The target is protein E6 from human papillomavirus, a viral protein best known for driving the destruction of the cell's tumour suppressor p53.

Target sequence: MAAEHPTDLKTYCRQFGLDLFDVTLRCIFCNCVLDLVELAKFHKKCLCLVWRHGVAYAGCSKCLCLSAKFEAEKHFQCSAKVDCLPYLLKTPLAEICIRCYYCLGLLDLQEKCDLAAREKPACLIRGYWRGPCRLCIDRDI

The site is a largely greasy surface built from helices and the loops between them. Its apolar residues include L9, L20, F21, L36, V37, L39 and A40. Around them lie positive charges at K10, R14, K41 and K44, negative charges at D19 and D22, and the polar H43. A good partner must therefore cover oily ground and answer charges at its edges.

The starting binder is an 84-residue helical protein that uses its first and third helices. Binder F63 sits on the target's L20, F21, L36, L39, A40 and H43. Binder R16 and R20 face D22, D62 and E55 pair with K44, and E66 and E70 pair with K10.

Starting binder sequence: PDELLAEAIRIARPFRRRLRAGELTRGGLREFRNMVRRLLREIDRSESSSEEDKEAAKAVADFLYELIEEMLDGRLLSNYEKSR

Every structure and every gain, loss or tie described here is computed, not measured in a laboratory.

## Candidate 1: positions 15 and 60

The replacements are F to V at position 15, in helix 1, and V to T at position 60, in helix 3. The modelled interface is essentially unchanged, and the starting design remains the current lead. V15 still rests on the target's F21, as the phenylalanine did. T60 trades contact with the target's V37 for contact with L36, while binder D62 loses its salt bridge with K44. Valine is smaller than phenylalanine but still apolar, which may be why the first contact survives.

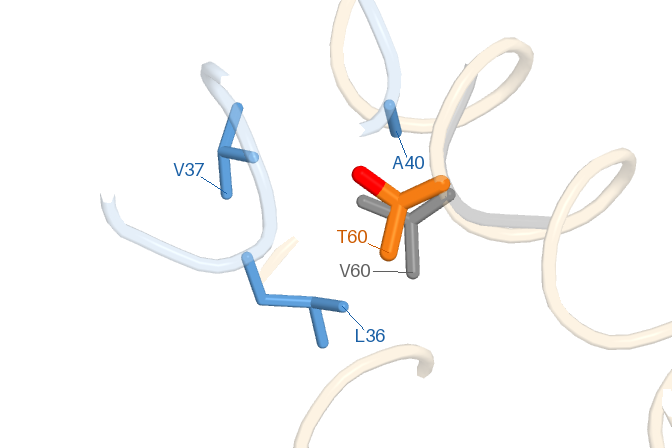
Close-up of V60 to T near target L36, V37 and A40, with the old side chain gray, the new one orange and the target blue. Each close-up shows one of several predicted models, with close polar atoms joined by dashes; the text goes by what most predictions agree on, which may be fewer bonds.

## Candidate 2: positions 16, 20, 52 and 63

Four replacements come together: R to L at 16, R to M at 20, E to V at 52 and F to T at 63. The predicted effect is strongly negative, so the lead stands. The model no longer places this binder reliably, and new contacts cannot be read. In the lead, R16 and R20 form salt bridges with the target's D22, R16 also packs on F21, and F63 covers a broad apolar patch; E52 only grazes L135. Losing two positive charges and a large aromatic probably hurts, though the shares cannot be separated.

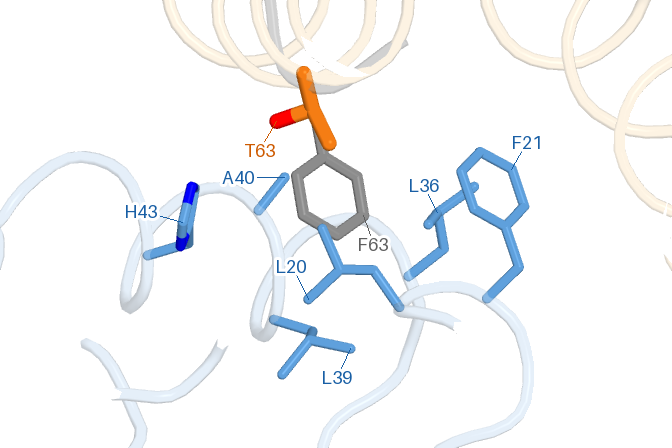
F63 to T, laid onto the earlier design's pose, beside target L20, F21, L36, L39, A40 and H43.

## Candidate 3: positions 52, 59, 62 and 66

Here E becomes L at 52, A becomes P at 59, D becomes E at 62 and E becomes Q at 66, all in helix 3. The modelled interface deteriorates badly, with no dependable placement, and the lead is kept. Before the change, A59 lies against the target's A40 and K41, D62 pairs with K44, and E66 pairs with K10 and hydrogen-bonds to H43. Proline fits poorly inside a helix, so it is a plausible contributor, but the set does not isolate it.

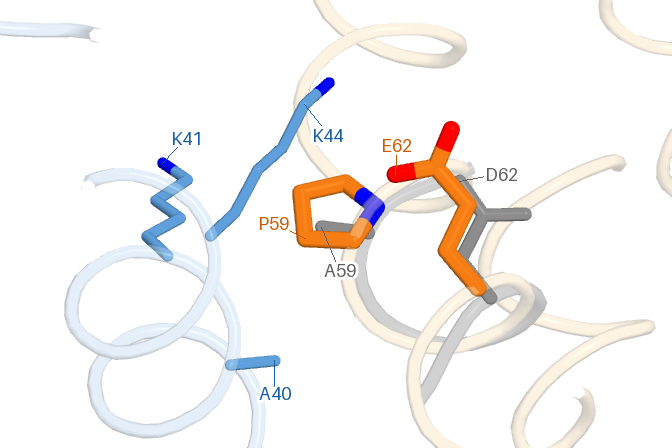
A59 to P and D62 to E beside target A40, K41 and K44.

## Candidate 4: positions 9 and 67

The replacements are I to L at position 9, in helix 1, and L to Y at position 67, in helix 3. The modelled interface improves, and this candidate becomes the current lead. Y67 leaves the target's F21 and rests on L20, while L9 of the binder now lightly touches L36. Binder L19 gains F21 and F63 gains the target's L9. There are costs: R16 loses its salt bridge with D22 and its hydrogen bond to the backbone of F21, and L64 loses F21. The larger, aromatic tyrosine may suit this apolar surface, but the two edits arrive together.

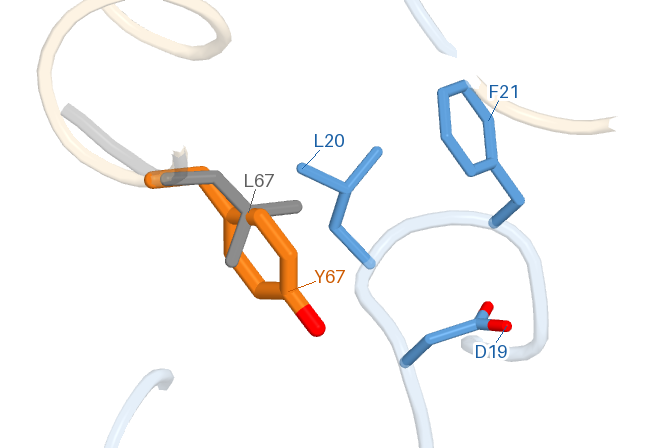
L67 to Y near target D19, L20 and F21.

## Candidate 5: positions 62 and 63

Two neighbours in helix 3 change: D to E at 62 and F to M at 63. The predicted effect is positive, and the pair is carried forward in the new lead. E62 keeps the salt bridge with the target's K44, as expected when one acid replaces another. M63 keeps L20, L36, A40 and H43 but gives up L9 and L39. Methionine is still apolar, which fits the contacts that remain; fewer contacts do not, however, explain a gain.

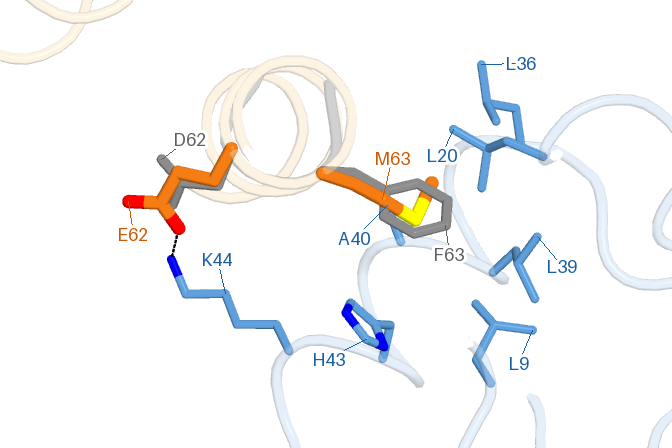
F63 to M and D62 to E among target L9, L20, L36, L39, A40, H43 and K44.

## Candidate 6: positions 70 and 77

E becomes K at position 70, near the end of helix 3, and L becomes M at position 77, in the loop beyond. The modelled interface is much worse, and the lead does not change. E70 had paired with the target's K10; K70 instead sits close to R14, positive beside positive. M77 loses the contact that L77 made with R14. New hydrogen bonds appear, from R16 to the backbone of F21 and from Y67 to D19, yet they do not make up the difference. The reversed charge is the likeliest problem.

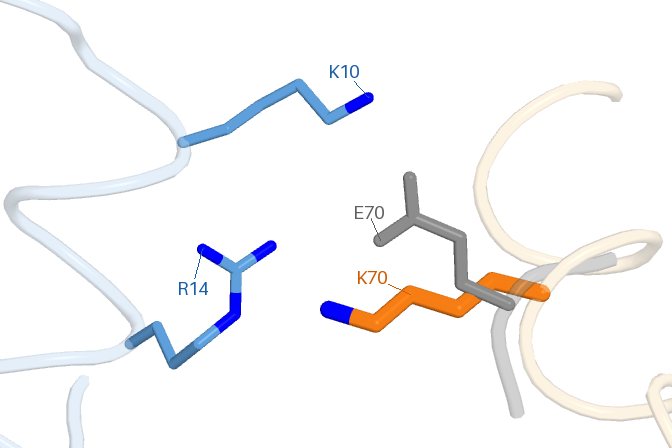
E70 to K beside target K10 and R14.

## Candidate 7: positions 16 and 63

This candidate carries R to V at position 16 and M to I at position 63. The predicted effect is negative, and large; the lead stays in place. V16 still packs on the target's F21, but I63 holds only L20 and H43, having lost L36 and A40. Binder L19 also comes away from F21. Isoleucine is as oily as methionine, so the difference at 63 may lie in shape rather than polarity.

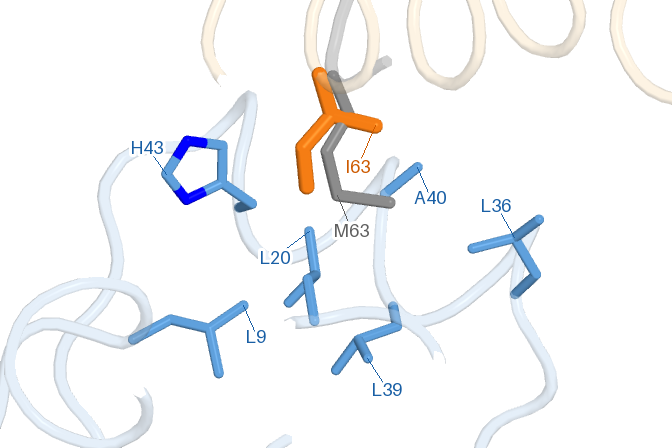
M63 to I among target L9, L20, L36, L39, A40 and H43.

## Candidate 8: positions 16, 20, 66 and 70

The four replacements are R to Y at 16, R to Q at 20, E to K at 66 and E to A at 70. The modelled interface deteriorates severely, and the lead survives. The binder has no trustworthy placement, so only the old contacts can guide us. R20 pairs with the target's D22, E66 and E70 both pair with K10, E66 also hydrogen-bonds to H43, and R16 packs on F21. Erasing or reversing charges that match the target's probably weakens the predicted binding, but no single edit can be blamed.

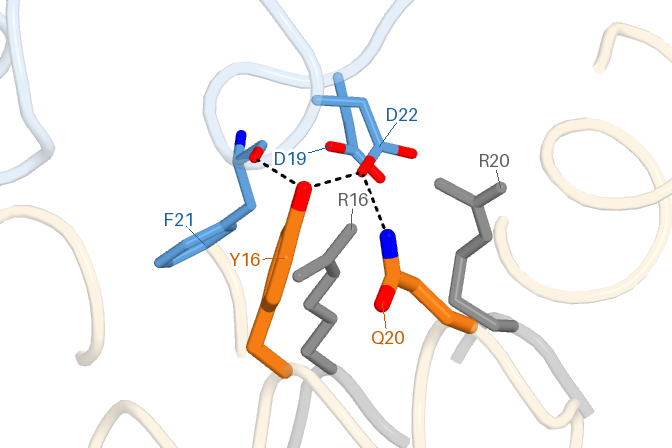
R16 to Y and R20 to Q near target D19, F21 and D22.

## Candidate 9: positions 15 and 58

F changes to W at position 15 and K to Y at position 58. The outcome is a large predicted loss, and the lead is retained. W15 still packs on the target's F21, but binder L19 no longer does. Y58 removes a positive charge that had sat near K44, yet finds no lasting contact of its own. The bulkier tryptophan may crowd its neighbours; relieving the like charge, at any rate, does not rescue the pair.

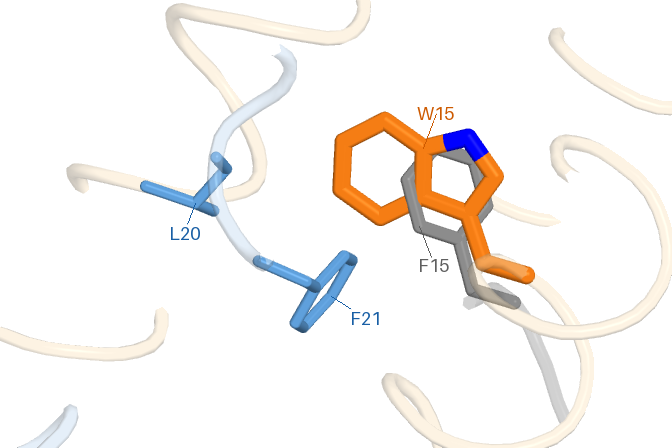
F15 to W beside target L20 and F21.

## Candidate 10: positions 12, 59, 66 and 70

The set is A to Y at 12, A to W at 59, E to S at 66 and E to Y at 70. The predicted effect is strongly negative, and the lead is unchanged. Once more the binder cannot be placed with confidence. Previously A12 lightly touches the target's F21 and L36, A59 lies on A40 and K41, and E66 and E70 pair with K10. Large aromatics in place of small alanines, together with two lost acids, offer a reasonable but unseparated explanation.

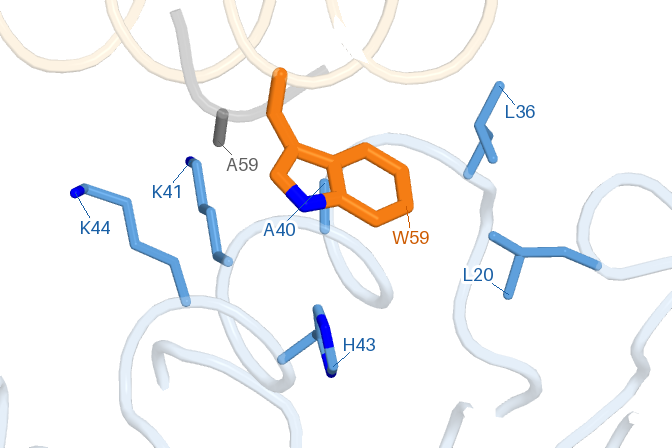
A59 to W among target L20, L36, A40, K41, H43 and K44.

## Candidate 11: positions 11 and 69

I becomes L at position 11, in helix 1, and E becomes Q at position 69, in helix 3. The modelled interface improves, and both replacements join the current lead. Neither residue has a steady contact with the target before or after. Elsewhere, M63 regains the target's L39 and binder L76 settles on R14. Those additions accompany the gain, but the contacts do not show how the two replacements would cause it.

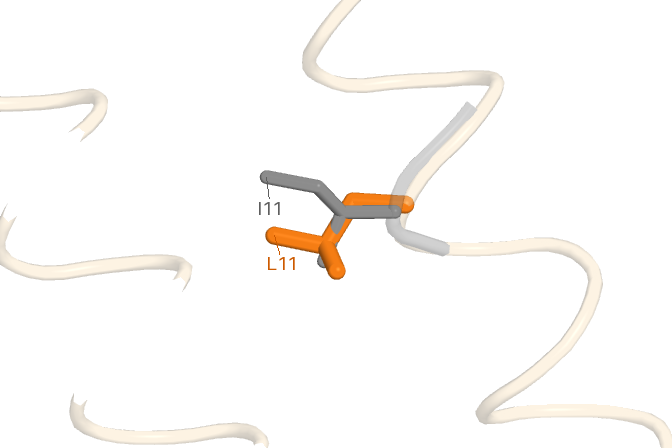
I11 to L, with no target residue close enough to be drawn.

## Candidate 12: positions 20, 56, 60 and 76

The replacements are R to Y at 20, A to H at 56, V to A at 60 and L to K at 76. The modelled interface collapses to a much poorer one without a reliable pose, and the lead holds. R20 had formed a salt bridge with the target's D22 and a hydrogen bond to the backbone of F21. V60 had covered V37, A56 had brushed V37 and K41, and L76 had rested on R14. Tyrosine cannot supply arginine's positive charge, and lysine adds one beside R14; either may matter.

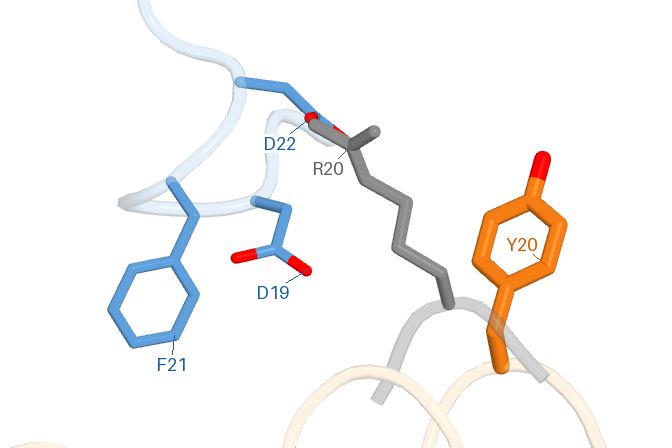
R20 to Y near target D19, F21 and D22.

## Candidate 13: positions 15 and 63

Both replacements lead to valine: F to V at 15 and M to V at 63. The predicted effect is heavily negative, so the lead is kept. The binder shifts on the target. V15 loses F21, and V63 keeps only L20 and A40, without L36, L39 or H43. Binder L19 also loses D19 and F21, while R16 regains D22 and both L64 and Y67 gain F21. Two smaller side chains probably leave the apolar surface less well covered. V15 was tolerated in the first candidate, so its effect seems to depend on its surroundings.

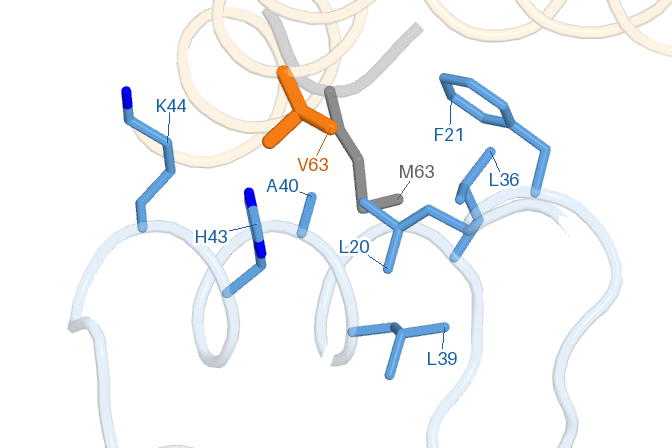
M63 to V among target L20, F21, L36, L39, A40, H43 and K44.

## Candidate 14: positions 16 and 58

R changes to F at position 16 and K to L at position 58. The modelled interface is far worse, and the lead remains. F16 actually touches more of the target, reaching D19, L20 and F21, and L58 grazes K44. But the binder shifts: F15 and L19 both lose F21, and L19 loses D19 as well. The new aromatic may be taking F21 at its neighbours' expense, so a gain at one position need not be a gain overall.

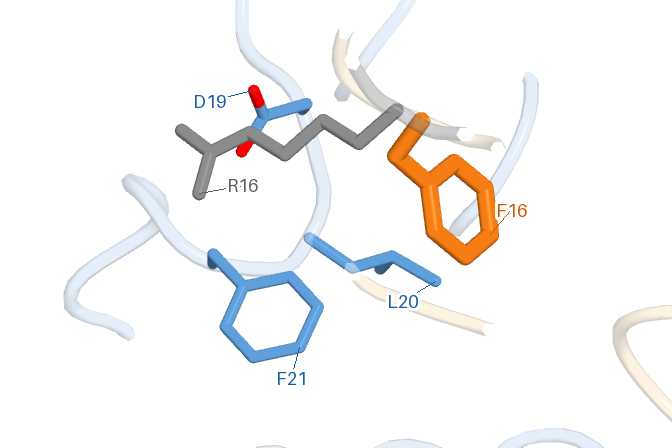
R16 to F near target D19, L20 and F21, with the old binder laid onto the new pose.

## Candidate 15: positions 1 and 70

P becomes S at position 1, in the loop at the start of the chain, and E becomes D at position 70. The predicted effect is neutral, and the lead is not replaced. Position 1 has no steady target contact in either version. D70 keeps the salt bridge with the target's K10 but loses the packing against it. Aspartate is shorter and equally negative, which fits both observations.

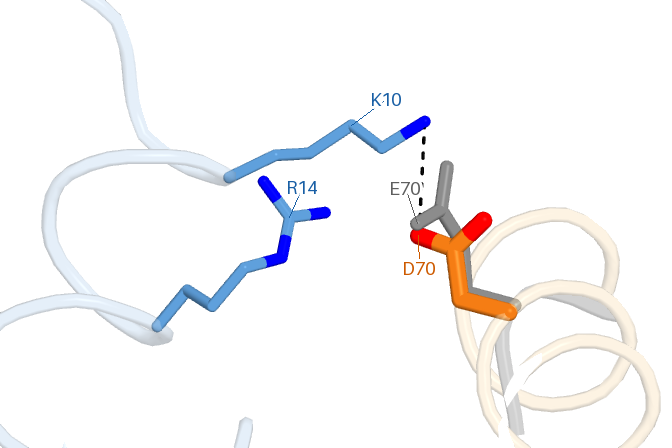
E70 to D beside target K10 and R14.

## Candidate 16: positions 12 and 63

A changes to W at position 12, and M returns to the original F at position 63. The modelled interface deteriorates greatly, leaving the lead as it was. W12 still packs on the target's F21. F63 touches L9, L20 and H43 but misses L36, L39 and A40. R16 regains its salt bridge with D22, while L19 and Y67 lose D19. The bulk of tryptophan at 12 may displace its surroundings, though the change at 63 could contribute equally.

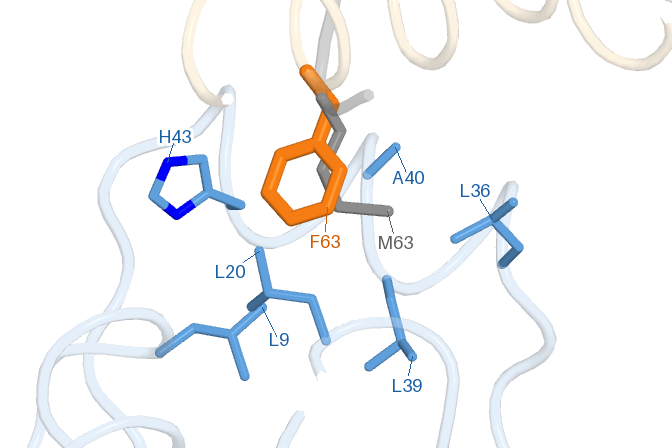
M63 to F among target L9, L20, L36, L39, A40 and H43.

## Candidate 17: positions 5, 19, 52 and 58

L becomes F at both 5 and 19, E becomes M at 52 and K becomes M at 58. A large predicted loss follows, and the lead stays. No dependable pose emerges. In the lead, L5 packs on the target's V37 and L19 on D19 and F21; E52 has no steady contact, and K58 sits near the like-charged K44. The larger phenylalanines may not fit where leucine does, but this set cannot test that alone.

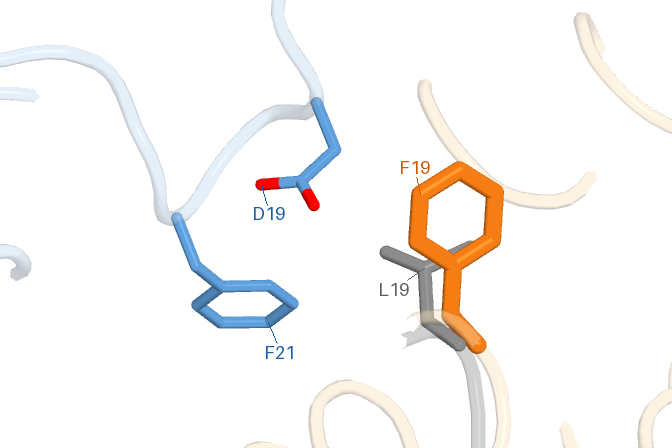
L19 to F, laid onto the earlier design's pose, beside target D19 and F21.

## Candidate 18: positions 12, 44, 67 and 70

The replacements are A to V at 12, D to E at 44 in helix 2, Y to W at 67 and E to D at 70. The modelled interface improves, and all four enter the lead. W67 gives up D19 and a hydrogen bond to the backbone of L20, but now packs on the target's L9, K10, C13, L20 and H43. V12 covers F21 and L36, D70 keeps its salt bridge with K10, and the backbone of R75 hydrogen-bonds to R14. M63 loses L39, and position 44 touches nothing. Tryptophan's large aromatic surface probably helps, though the credit is shared.

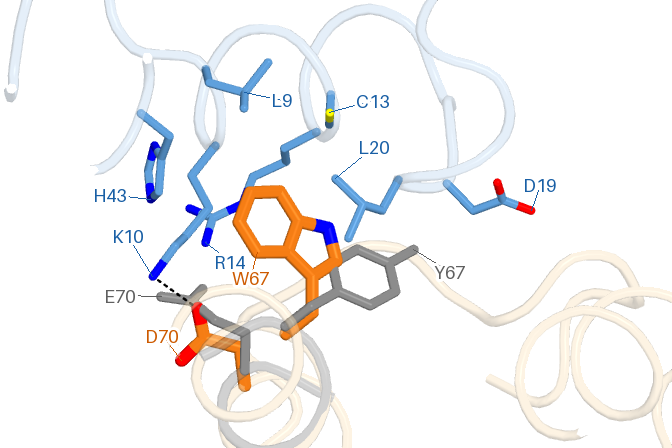
Y67 to W and E70 to D among target L9, K10, C13, R14, D19, L20 and H43.

This last candidate is the overall best, with a predicted interface far better than the starting design's.

Final binder sequence: PDELLAEALRLVRPFRRRLRAGELTRGGLREFRNMVRRLLREIERSESSSEEDKEAAKAVAEMLYEWIQDMLDGRLLSNYEKSR

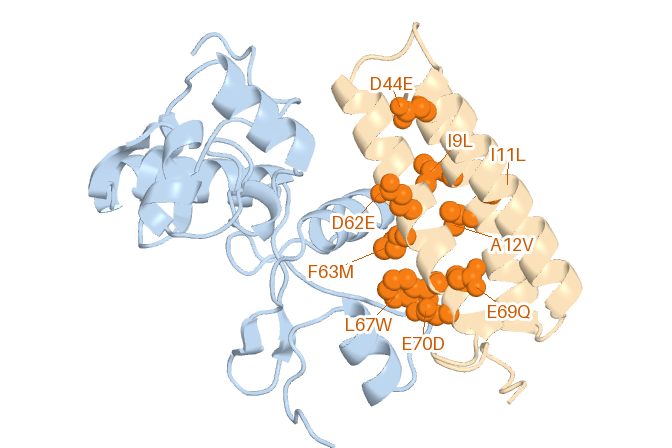
The whole final complex, target pale blue and binder pale orange, with side chains that differ from the start shown as orange spheres.

## What this target wants from a binder

The predictions favor an apolar core with charges matched around it. At position 63, methionine is the best choice seen: threonine, isoleucine, valine and a return to phenylalanine all appear in much poorer candidates, though always with other changes. Position 67 favors a large aromatic, since tyrosine and then tryptophan each arrive in an improved set. Position 12 accepts valine, while tyrosine and tryptophan occur only in failures. F15 is best kept; valine there gives mixed results. L5 and L19 also look worth keeping, on thinner evidence.

Charge needs equal care. Acids at 66 and 70 answer the target's K10, and an acid at 62 answers K44. At 70, aspartate serves about as well as glutamate, whereas lysine, alanine and tyrosine accompany large losses. R20 answers D22, and no replacement tried there does well. R16 should also stay, even though in the final model it only packs on F21.

Avoid proline or tryptophan at 59, where a small alanine sits against A40 and K41. Do not expect removal of K58 to help merely because it lies near K44: all three sets that replace it fare badly. Most of these lessons come from grouped replacements, so they are guides rather than proofs. Finally, the gain that came with changes at 11 and 69 is a reminder that positions away from the target can matter for reasons the contacts do not reveal.